# Editing an antibody Fv against a crossover junction endodeoxyribonuclease

The target is a crossover junction endodeoxyribonuclease: MTAVLGIDPGCSGALVLVTEQGGYIDHLAMPTIKVGTKSRVNGAAVAAWVRQYGITHAYLEQVGAMPGQGTASMFTFGHAAGVAEGILQGLGIPYTLVTPQAWKKSAGLIGSDKDAARSRAIQLYPELRALDAKAKGQAIADALLIARFGIGVK

The starting Fv, with its heavy chain (HC) and light chain (LC) each numbered sequentially: VH: QVQLVQSGAEVKKPGSSVKVSCKASGYTSTYYYISWVRQAPGQGLEYLGYIVMKRGYTNYNDKFKGRVTITADKSTSTAYMELSSLRSEDTAVYYCARADISSDITSLDVWGQGTMVTVSS VL: DVVMTQSPLSLPVTLGQPASISCRSSQSLLNKYGHTLLYWFQQRPGQSPRRLIYKASNLDSGVPDRFSGSGSGTDFTLKISRVEAEDVGVYYCMQGVPGPPTFGQGTKLEIK

This is the structural model for those sequences.
């Protein structure tokens, strides 16, 4: 068993691989393709990247509707999460859906500001320079903390 | 098929540093990490840390944090472990061992031959 | 850190007889997806360690089938059904749960 996969779904999301001990292995900013004027998750690129590794288990953030969020926006985000879940199923990778509340509680981030996950991940992975970018680093941080929740480390 | 070949034995004075190399051969990808483990004479095994060859990311056992530095040269498939501020209790055989992250069989599956480091005052 | 305790520390065995080595961990080594993160290594005199067993019970390629691993939770056993001269050496268990890997003290197997 080599790797546990954490997934922050959506076109602005990320995939992160950690060891069973919580050590960083690799990450991928969510690959996208253009369909007309809109970006979609590039499922083929995700699958090709995931297949390079011996993945024991994946932890995919469970998406849900937020009050006040538009119907088209919720559909687009749900579609992106569906692509990630479909790839895991198609590749036969065991997985668990993880609520944002569950992994944030485990990381001690309940009630924290929106950048708290990235700050926490920087403390845990101080040599990971990819965390320095605000938007992409936030997605990588969320995926890291999702994976850490899944393997039971803080 | 896959081999880890380490640098030769070293004799060091207290307070100095040592740098041990570990060259991987017979391996066609960068999808692995190299761990470092030491064994004092007549003693058990002690884990120091690892490096992910693809990304150069390192993680250290807190016991050695601040004294151990692990680096890699991907172009030569070589990892390095440097231990600073040497003491007599650092006298040990230092092993590198790999984990292939492209398969299910991982965690120290291939070991180098070991490098004896002797710290004498 | 997880503490790994082996017994016995010295194991004299007659050629052809079985041997059994115990390993106990200070916490469960079972992860959330049902894998037990326990490994066995053999170190022959003057050699580097060699992995024998991964995930408690899985035999590595090229390891003789007289070796087997069993156990769950915190208690694990390495068995050799019939000891051969080449089995002389020190045997270590290792845990791979979150945190640094840690090893048992070792069990020295000798032919008496």
């Amino acid at each position: 068993m080599t790797a546990v996969l954490g997934i922050d779904p959506g076109c602005s999301g990320a995939l992160v691989l950690v060891t069973e001990q919580g050590g960083y292995i690799d990450h991928l900013a969510m690959p996208t393709i253009k369909v007309g004027t809109k970006s979609r998750v590039n499922g083929a690129a995700v699958a090709a990247w995931v297949r390079q590794y011996g993945i024991t288990h994946a932890y995919l953030e469970q998406v849900g509707a937020m009050p006040g969020q538009g119907t088209a926006s919720m559909f687009t985000f749900g579609h992106a999460a569906g692509v990630a879940e479909g790839i895991l199923q198609g590749l036969g990778i065991p997985y668990t859906l993880v609520t944002p509340q569950a992994w944030k509680k485990s990381a001690g981030l309940i009630g924290s500001d929106k950048d708290a996950a990235r700050s926490r991940a920087i403390q845990l992975y101080p040599e990971l320079r990819a965390l320095d970018a605000k938007a992409k680093g936030q997605a990588i941080a969320d995926a890291l903390l999702i994976a850490r929740f899944g393997i039971g480390v803080k | 098929q896959v081999q880890l070949v380490q640098s030769g034995a070293e004799v060091k004075k207290p307070g100095s540093s040592v740098k041990v190399s570990c060259k991987a051969s017979g391996y066609t990808s960068t999808y692995y990490y190299i761990s470092w483990v030491r064994q004092a004479p007549g003693q058990g095994l002690e884990y120091l840390g690892y490096i992910v060859m693809k990304r150069g990311y390192t993680n250290y056992n807190d016991k050695f944090k601040g004294r151990v530095t692990i680096t890699a040269d991907k172009s030569t498939s070589t990892a390095y472990m440097e231990l600073s501020s040497l003491r007599s209790e650092d006298t040990a055989v230092y092993y590198c061992a790999r984990a292939d992250i492209s398969s299910d069989i991982t965690s120290l599956d291939v070991w180098g031959q070991g490098t004896m480091v002797t710290v004498s005052s | 850190d997880v503490v790994m305790t082996q017994s016995p520390l010295s194991l004299p065995v007659t050629l052809g007889q079985p041997a059994s080595i115990s390993c106990r961990s200070s916490q469960s080594l079972l992860n959330k997806y049902g894998h037990t993160l326990l490994y066995w290594f053999q170190q022959r005199p003057g050699q580097s360690p060699r992995r024998l067993i991964y995930k408690a019970s899985n035999l590595d390629s090229g390891v003789p089938d007289r070796f087997s691993g069993s156990g769950s939770g915190t208690d694990f056993t390495l068995k050799i059904s019939r000891v051969e001269a080449e089995d002389v050496g020190v045997y270590y268990c290792m845990q791979g749960v979150p945190g640094p890997p840690t090893f048992g003290q070792g069990t020295k197997l000798e032919i008496k």

Every structure here is predicted, and every verdict on binding is computed from those models rather than measured.

1. What does LC Y33R/G96T do to the starting design? Computed binding stays about level, so neither edit is kept. In CDR-L1, LC Tyr33 lies against target Val4, Thr56 and His57. Arginine keeps only the His57 contact but adds a salt bridge to target Glu20, which also gains a hydrogen bond from LC Asn31. In CDR-L3, LC Thr96 bonds to target Gln21 through its backbone, just as glycine does. The new polar contacts may balance the lost packing, though the two edits cannot be judged separately.

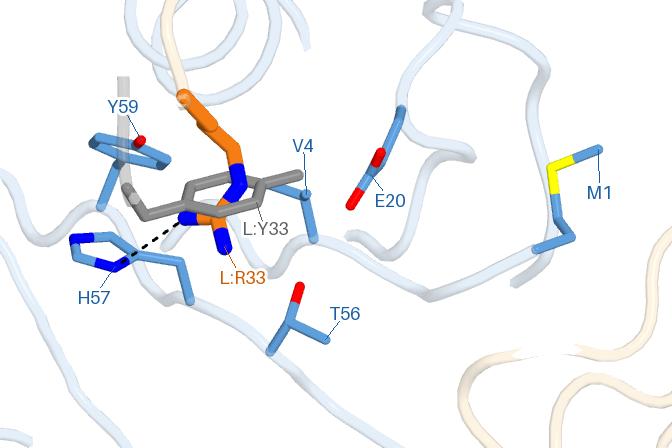
LC Y33R near target Val4, Glu20, Thr56 and His57, with the old side chain in gray, the new one in orange and target residues in blue. The close-ups each come from a single predicted structure, whose polar contacts are dashed; only those that persist from model to model count as bonds in the text.

2. How does HC Y31L fare in CDR-H1? It scores above the start and becomes the best design so far. The tyrosine rests against target Gln52 and Tyr53 and hydrogen-bonds to Gln52, while leucine keeps just the Tyr53 contact, suggesting that a compact hydrophobic group is enough here. Contacts shift elsewhere too, which may contribute: HC Tyr33 meets target Ile25 and LC Asn31 bonds to target Glu20, while the losses include a backbone bond between HC Ile101 and target Gly54.

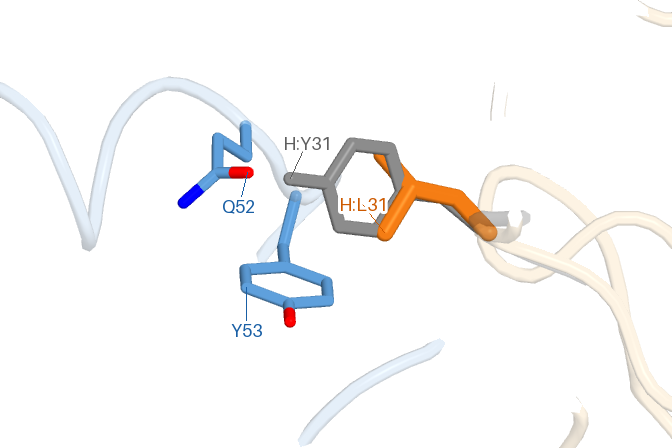
HC Y31L beside target Gln52 and Tyr53.

3. What happens with HC R55S in CDR-H2? Computed binding goes down, and the arginine stays. HC Arg55 lies along target Tyr24 and Asp26, forms a salt bridge with Asp26 and hydrogen-bonds to the backbone of target His27. Serine only grazes target Tyr24 and Ile25, and probably lacks both the reach and the charge that this acidic spot favors.

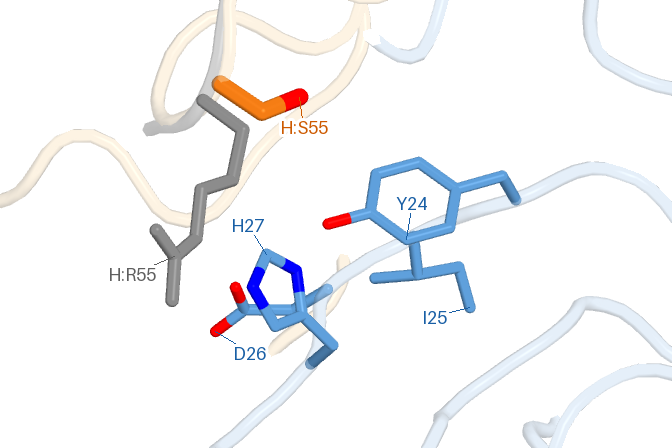
HC R55S with target Tyr24, Ile25, Asp26 and His27.

4. Where does the pair HC K54N/LC H35I land? It scores far below the best design so far and is dropped. HC Lys54 makes a salt bridge with target Asp26 and a hydrogen bond to target Tyr53, while LC His35 bonds to target Glu20. The variant cannot be placed reliably on the target, so its contacts are unknown. Either edit could be responsible, since each takes a partner from an acidic target residue.

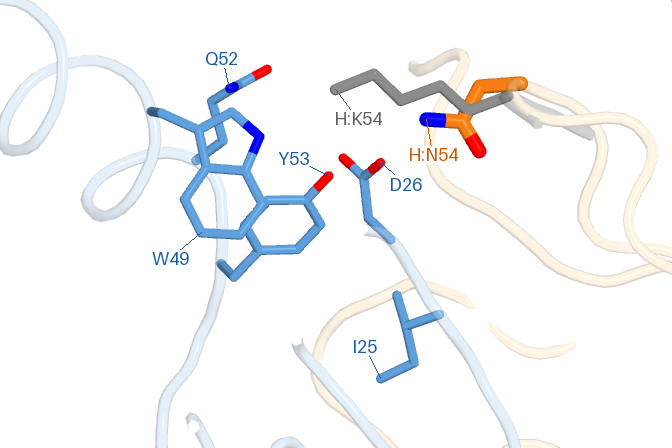
HC K54N near target Asp26 and Tyr53, with the variant laid onto the earlier design's pose.

5. And HC K54H on its own? Computed binding goes down sharply, again without a dependable model of the complex, so lysine is retained. This time the loss belongs to HC position 54 alone. Histidine is shorter than lysine and mostly uncharged at neutral pH, so it likely cannot sustain the salt bridge to target Asp26. Asparagine would have the same shortcoming.

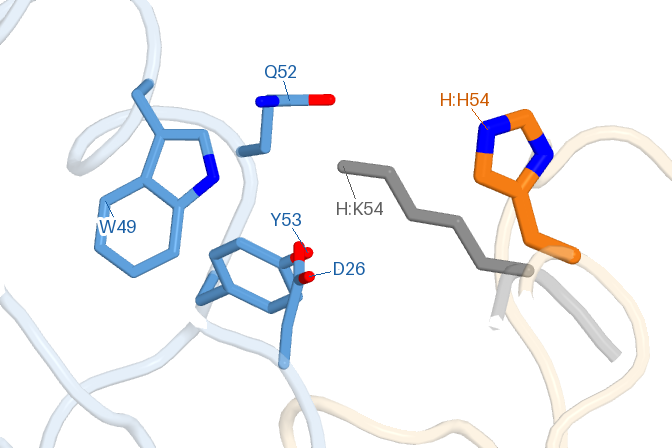
HC K54H near target Asp26, Trp49 and Tyr53, with the variant superimposed on the earlier design's pose.

6. What comes of combining HC R55S/LC Y33F? The variant roughly ties the best design so far and is not carried forward. HC Ser55 again gives up arginine's hold on target Asp26 and His27. LC Phe33 loses tyrosine's hydrogen bond to target Tyr59 but covers the same target patch of Val4, Glu20, Thr56, His57, Tyr59 and Ile151. Since HC R55S alone scores lower, phenylalanine may be compensating, although the contacts do not show how.

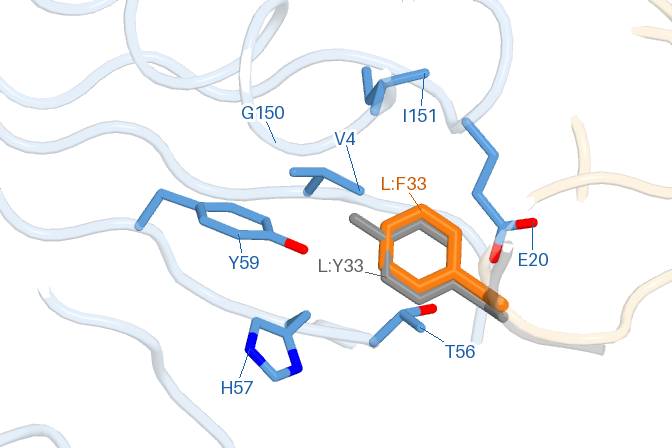
LC Y33F among target Val4, Glu20, Thr56, His57, Tyr59 and Ile151.

7. How does HC Y33F/D100S compare? Computed binding goes up by a wide margin, and both edits join HC Y31L in the best design so far. HC Tyr33 touches target Thr19 and Ile25 and hydrogen-bonds to the backbone of target Tyr24. Phenylalanine loses that bond, keeps the packing and also meets target Met1, so a plain ring may suit this largely nonpolar spot. In CDR-H3, HC position 100 makes no lasting target contact as aspartate or serine, but removing its charge could affect the loop. Neither edit is tested alone, so the gain belongs to the pair.

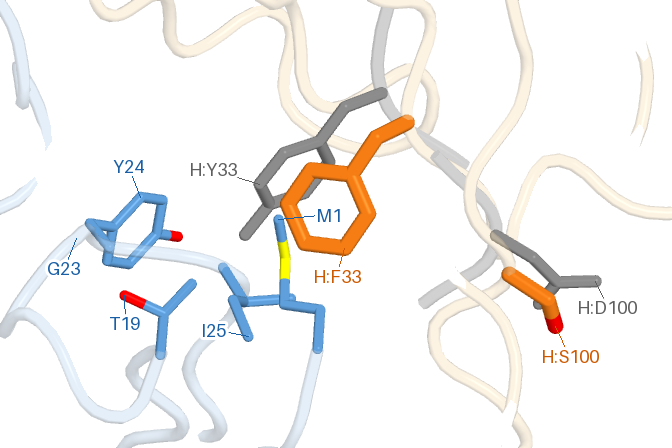
HC Y33F/D100S with target Met1, Thr19, Tyr24 and Ile25.

8. Does HC T58P/LC Y33F change the picture? Predicted binding is essentially unmoved, and both edits are left behind. HC Thr58 hydrogen-bonds to target Glu127, whereas proline simply rests against it. LC Phe33 again loses the bond to target Tyr59 while preserving the ring's packing, here adding target Ile151. Either these hydrogen bonds matter little or the edits offset each other.

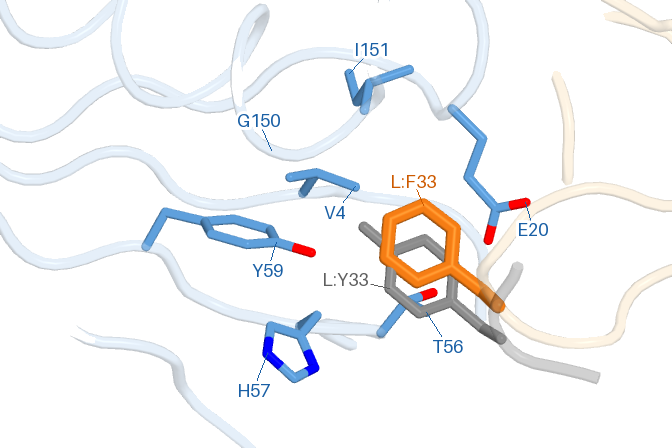
LC Y33F facing target Val4, His57, Tyr59 and Ile151.

9. What is the effect of LC N31S in CDR-L1? It is expected to hurt, so asparagine remains. Both side chains hydrogen-bond to target Glu20, which leaves the local contacts with little to say about the drop. HC Phe33 does lose touch with target Met1, hinting that the shorter side chain alters how the Fv sits.

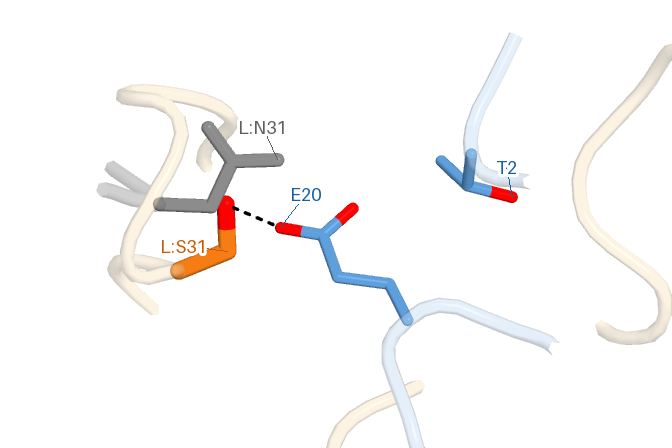
LC N31S beside target Thr2 and Glu20.

10. How does the design respond to HC R55S/I101V? Computed binding falls steeply, and the pair is set aside. HC Arg55 engages target Tyr24, Asp26 and His27, while HC Ile101 in CDR-H3 leans on target Tyr53 and shares a backbone hydrogen bond with target Gly54. No trustworthy arrangement emerges for the variant. The smaller valine may compound the loss of the arginine's salt bridge, but its own effect is not isolated.

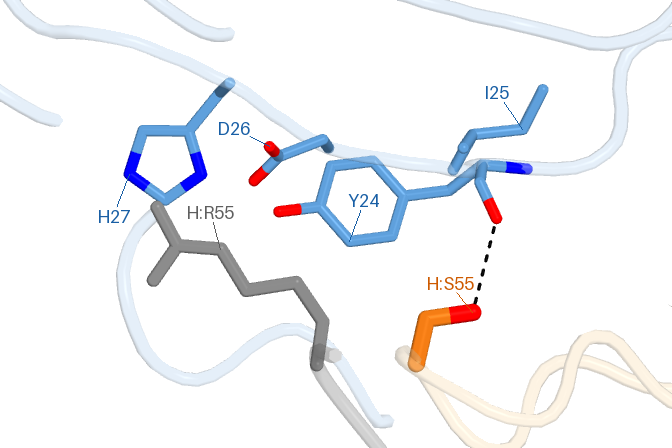
HC R55S alongside the target stretch from Tyr24 to His27.

11. What about HC I105P, further along CDR-H3? The variant scores far below the best design so far and is discarded. HC Ile105 has no consistent target contact before the edit, and the proline variant yields no reliable placement, so direct contacts cannot explain the result. Proline restricts the backbone and removes its amide hydrogen, which may distort the loop that positions HC Ile101.

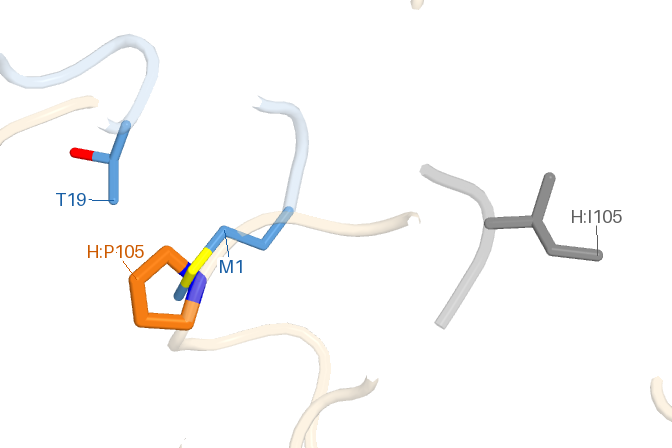
HC I105P near target Met1 and Thr19, with the variant laid onto the earlier design's pose.

12. What does HC D104E do next door? It is expected to hurt badly, and aspartate is kept. HC Asp104 only brushes target Thr2 and Thr56, and glutamate only brushes Thr2, too small a difference to account for the loss. The charge is unchanged, so the extra methylene may disturb the shape or seating of CDR-H3.

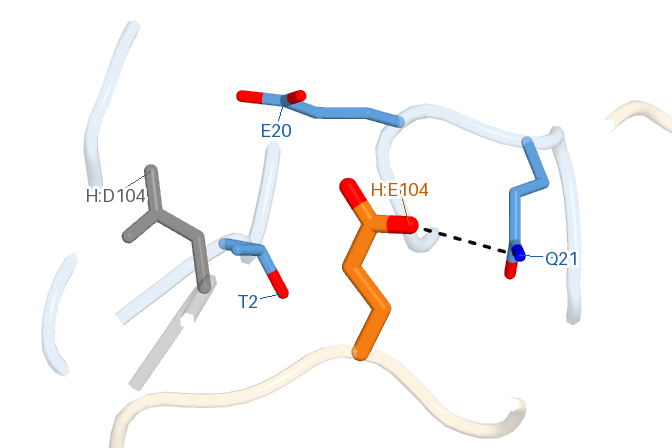
HC D104E near target Thr2, Glu20 and Gln21, with the old binder laid onto the new pose.

13. How does LC P98Q play out in CDR-L3? Computed binding goes up, making this the best design so far. LC Pro98 sits against target Gln21, while glutamine hardly reaches it, so the gain is unlikely to come from that contact. LC Asn31 now packs against target Glu20 as well as bonding to it. Replacing the rigid proline may let the LC loops settle more favorably.

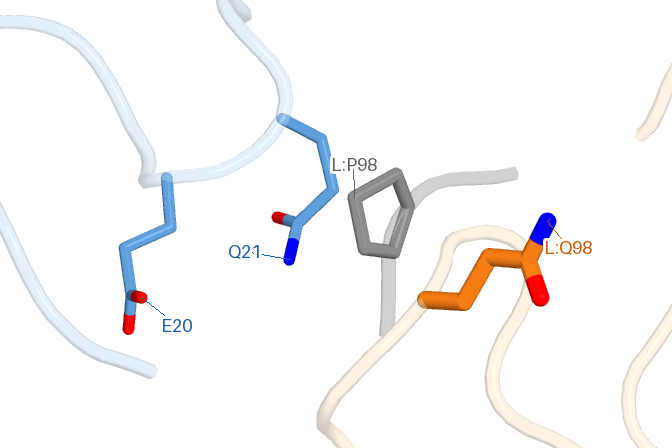
LC P98Q with target Glu20 and Gln21.

14. What follows from LC N31S/K32G? It scores on a par with the best design so far, which stays as it is. LC Ser31 leaves target Glu20 and only skims target Ile151. LC Lys32 hydrogen-bonds to the backbone of target Gly150, whereas glycine makes a backbone-to-backbone bond with Ile151. Other contacts are traded as well: HC Tyr50 gains a bond to the backbone of target Tyr24, for example, while LC Tyr33 loses its bond to target Tyr59. The exchanges appear to cancel.

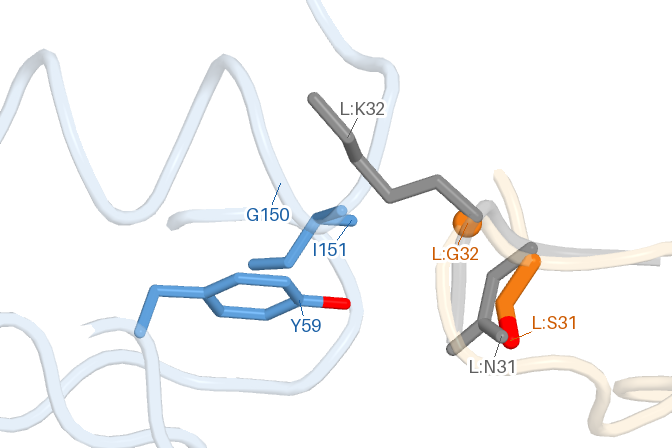
LC N31S/K32G near target Tyr59, Gly150 and Ile151, with the old binder superimposed on the new pose.

15. What does LC N31S do alone, now that LC Gln98 is present? Computed binding goes down, and the edit is not adopted. Serine keeps the hydrogen bond to target Glu20 but lacks asparagine's packing against it. HC Phe33 again loses target Met1, and HC Ile101 loses its backbone bond to target Gly54, despite new CDR-H3 contacts with target Thr19 and Ile25. The comparison suggests that LC K32G offsets the serine's cost in the previous variant.

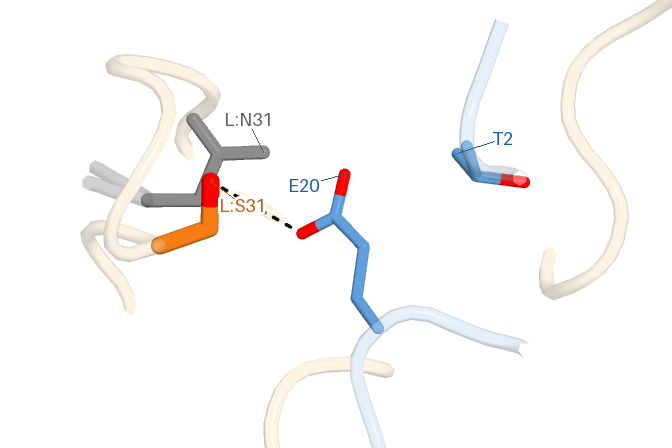
LC N31S with target Thr2 and Glu20.

The best design overall is variant 13, which carries HC Y31L/Y33F/D100S and LC P98Q. It scores far above the start, and its interface is predicted with confidence.

Its sequence is: VH: QVQLVQSGAEVKKPGSSVKVSCKASGYTSTLYFISWVRQAPGQGLEYLGYIVMKRGYTNYNDKFKGRVTITADKSTSTAYMELSSLRSEDTAVYYCARASISSDITSLDVWGQGTMVTVSS VL: DVVMTQSPLSLPVTLGQPASISCRSSQSLLNKYGHTLLYWFQQRPGQSPRRLIYKASNLDSGVPDRFSGSGSGTDFTLKISRVEAEDVGVYYCMQGVQGPPTFGQGTKLEIK

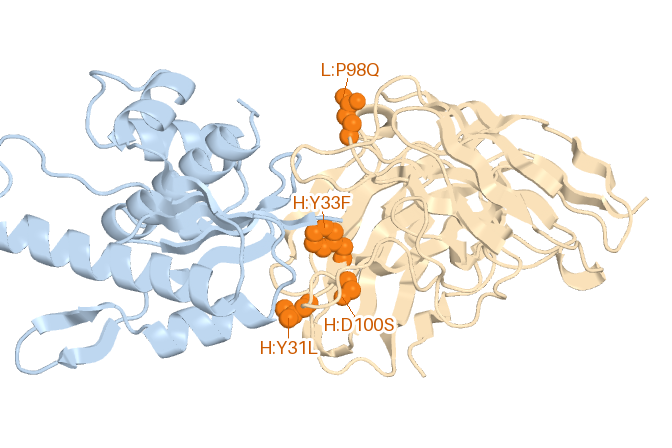
The whole final complex, with the target in pale blue, the binder in pale orange and side chains that differ from the start as orange spheres.

For this target, the predictions favor long, positively charged side chains facing target Asp26, supplied by HC Lys54 and Arg55. Around them they favor hydrophobic packing, with leucine at HC 31 against target Tyr53 and phenylalanine at HC 33 against target Met1, Thr19 and Ile25, the latter tested only together with serine at HC 100. The modelled interface also rests on HC Ile101 at target Tyr53 and Gly54, and on the unedited HC Tyr57 against target Tyr24, Tyr125, Glu127 and Leu128.

On the light chain, the models favor asparagine at LC 31 facing target Glu20, and glutamine over proline at LC 98. An aromatic ring at LC 33 covers the patch around target Val4 and His57, though paired edits suggest that this position is tolerant. The predictions argue against removing either CDR-H2 positive charge at HC 54 and 55, shortening LC Asn31 to serine on its own, or placing glutamate at HC 104 or proline at HC 105. Those CDR-H3 positions make little target contact when edited, yet both changes carry a large predicted cost.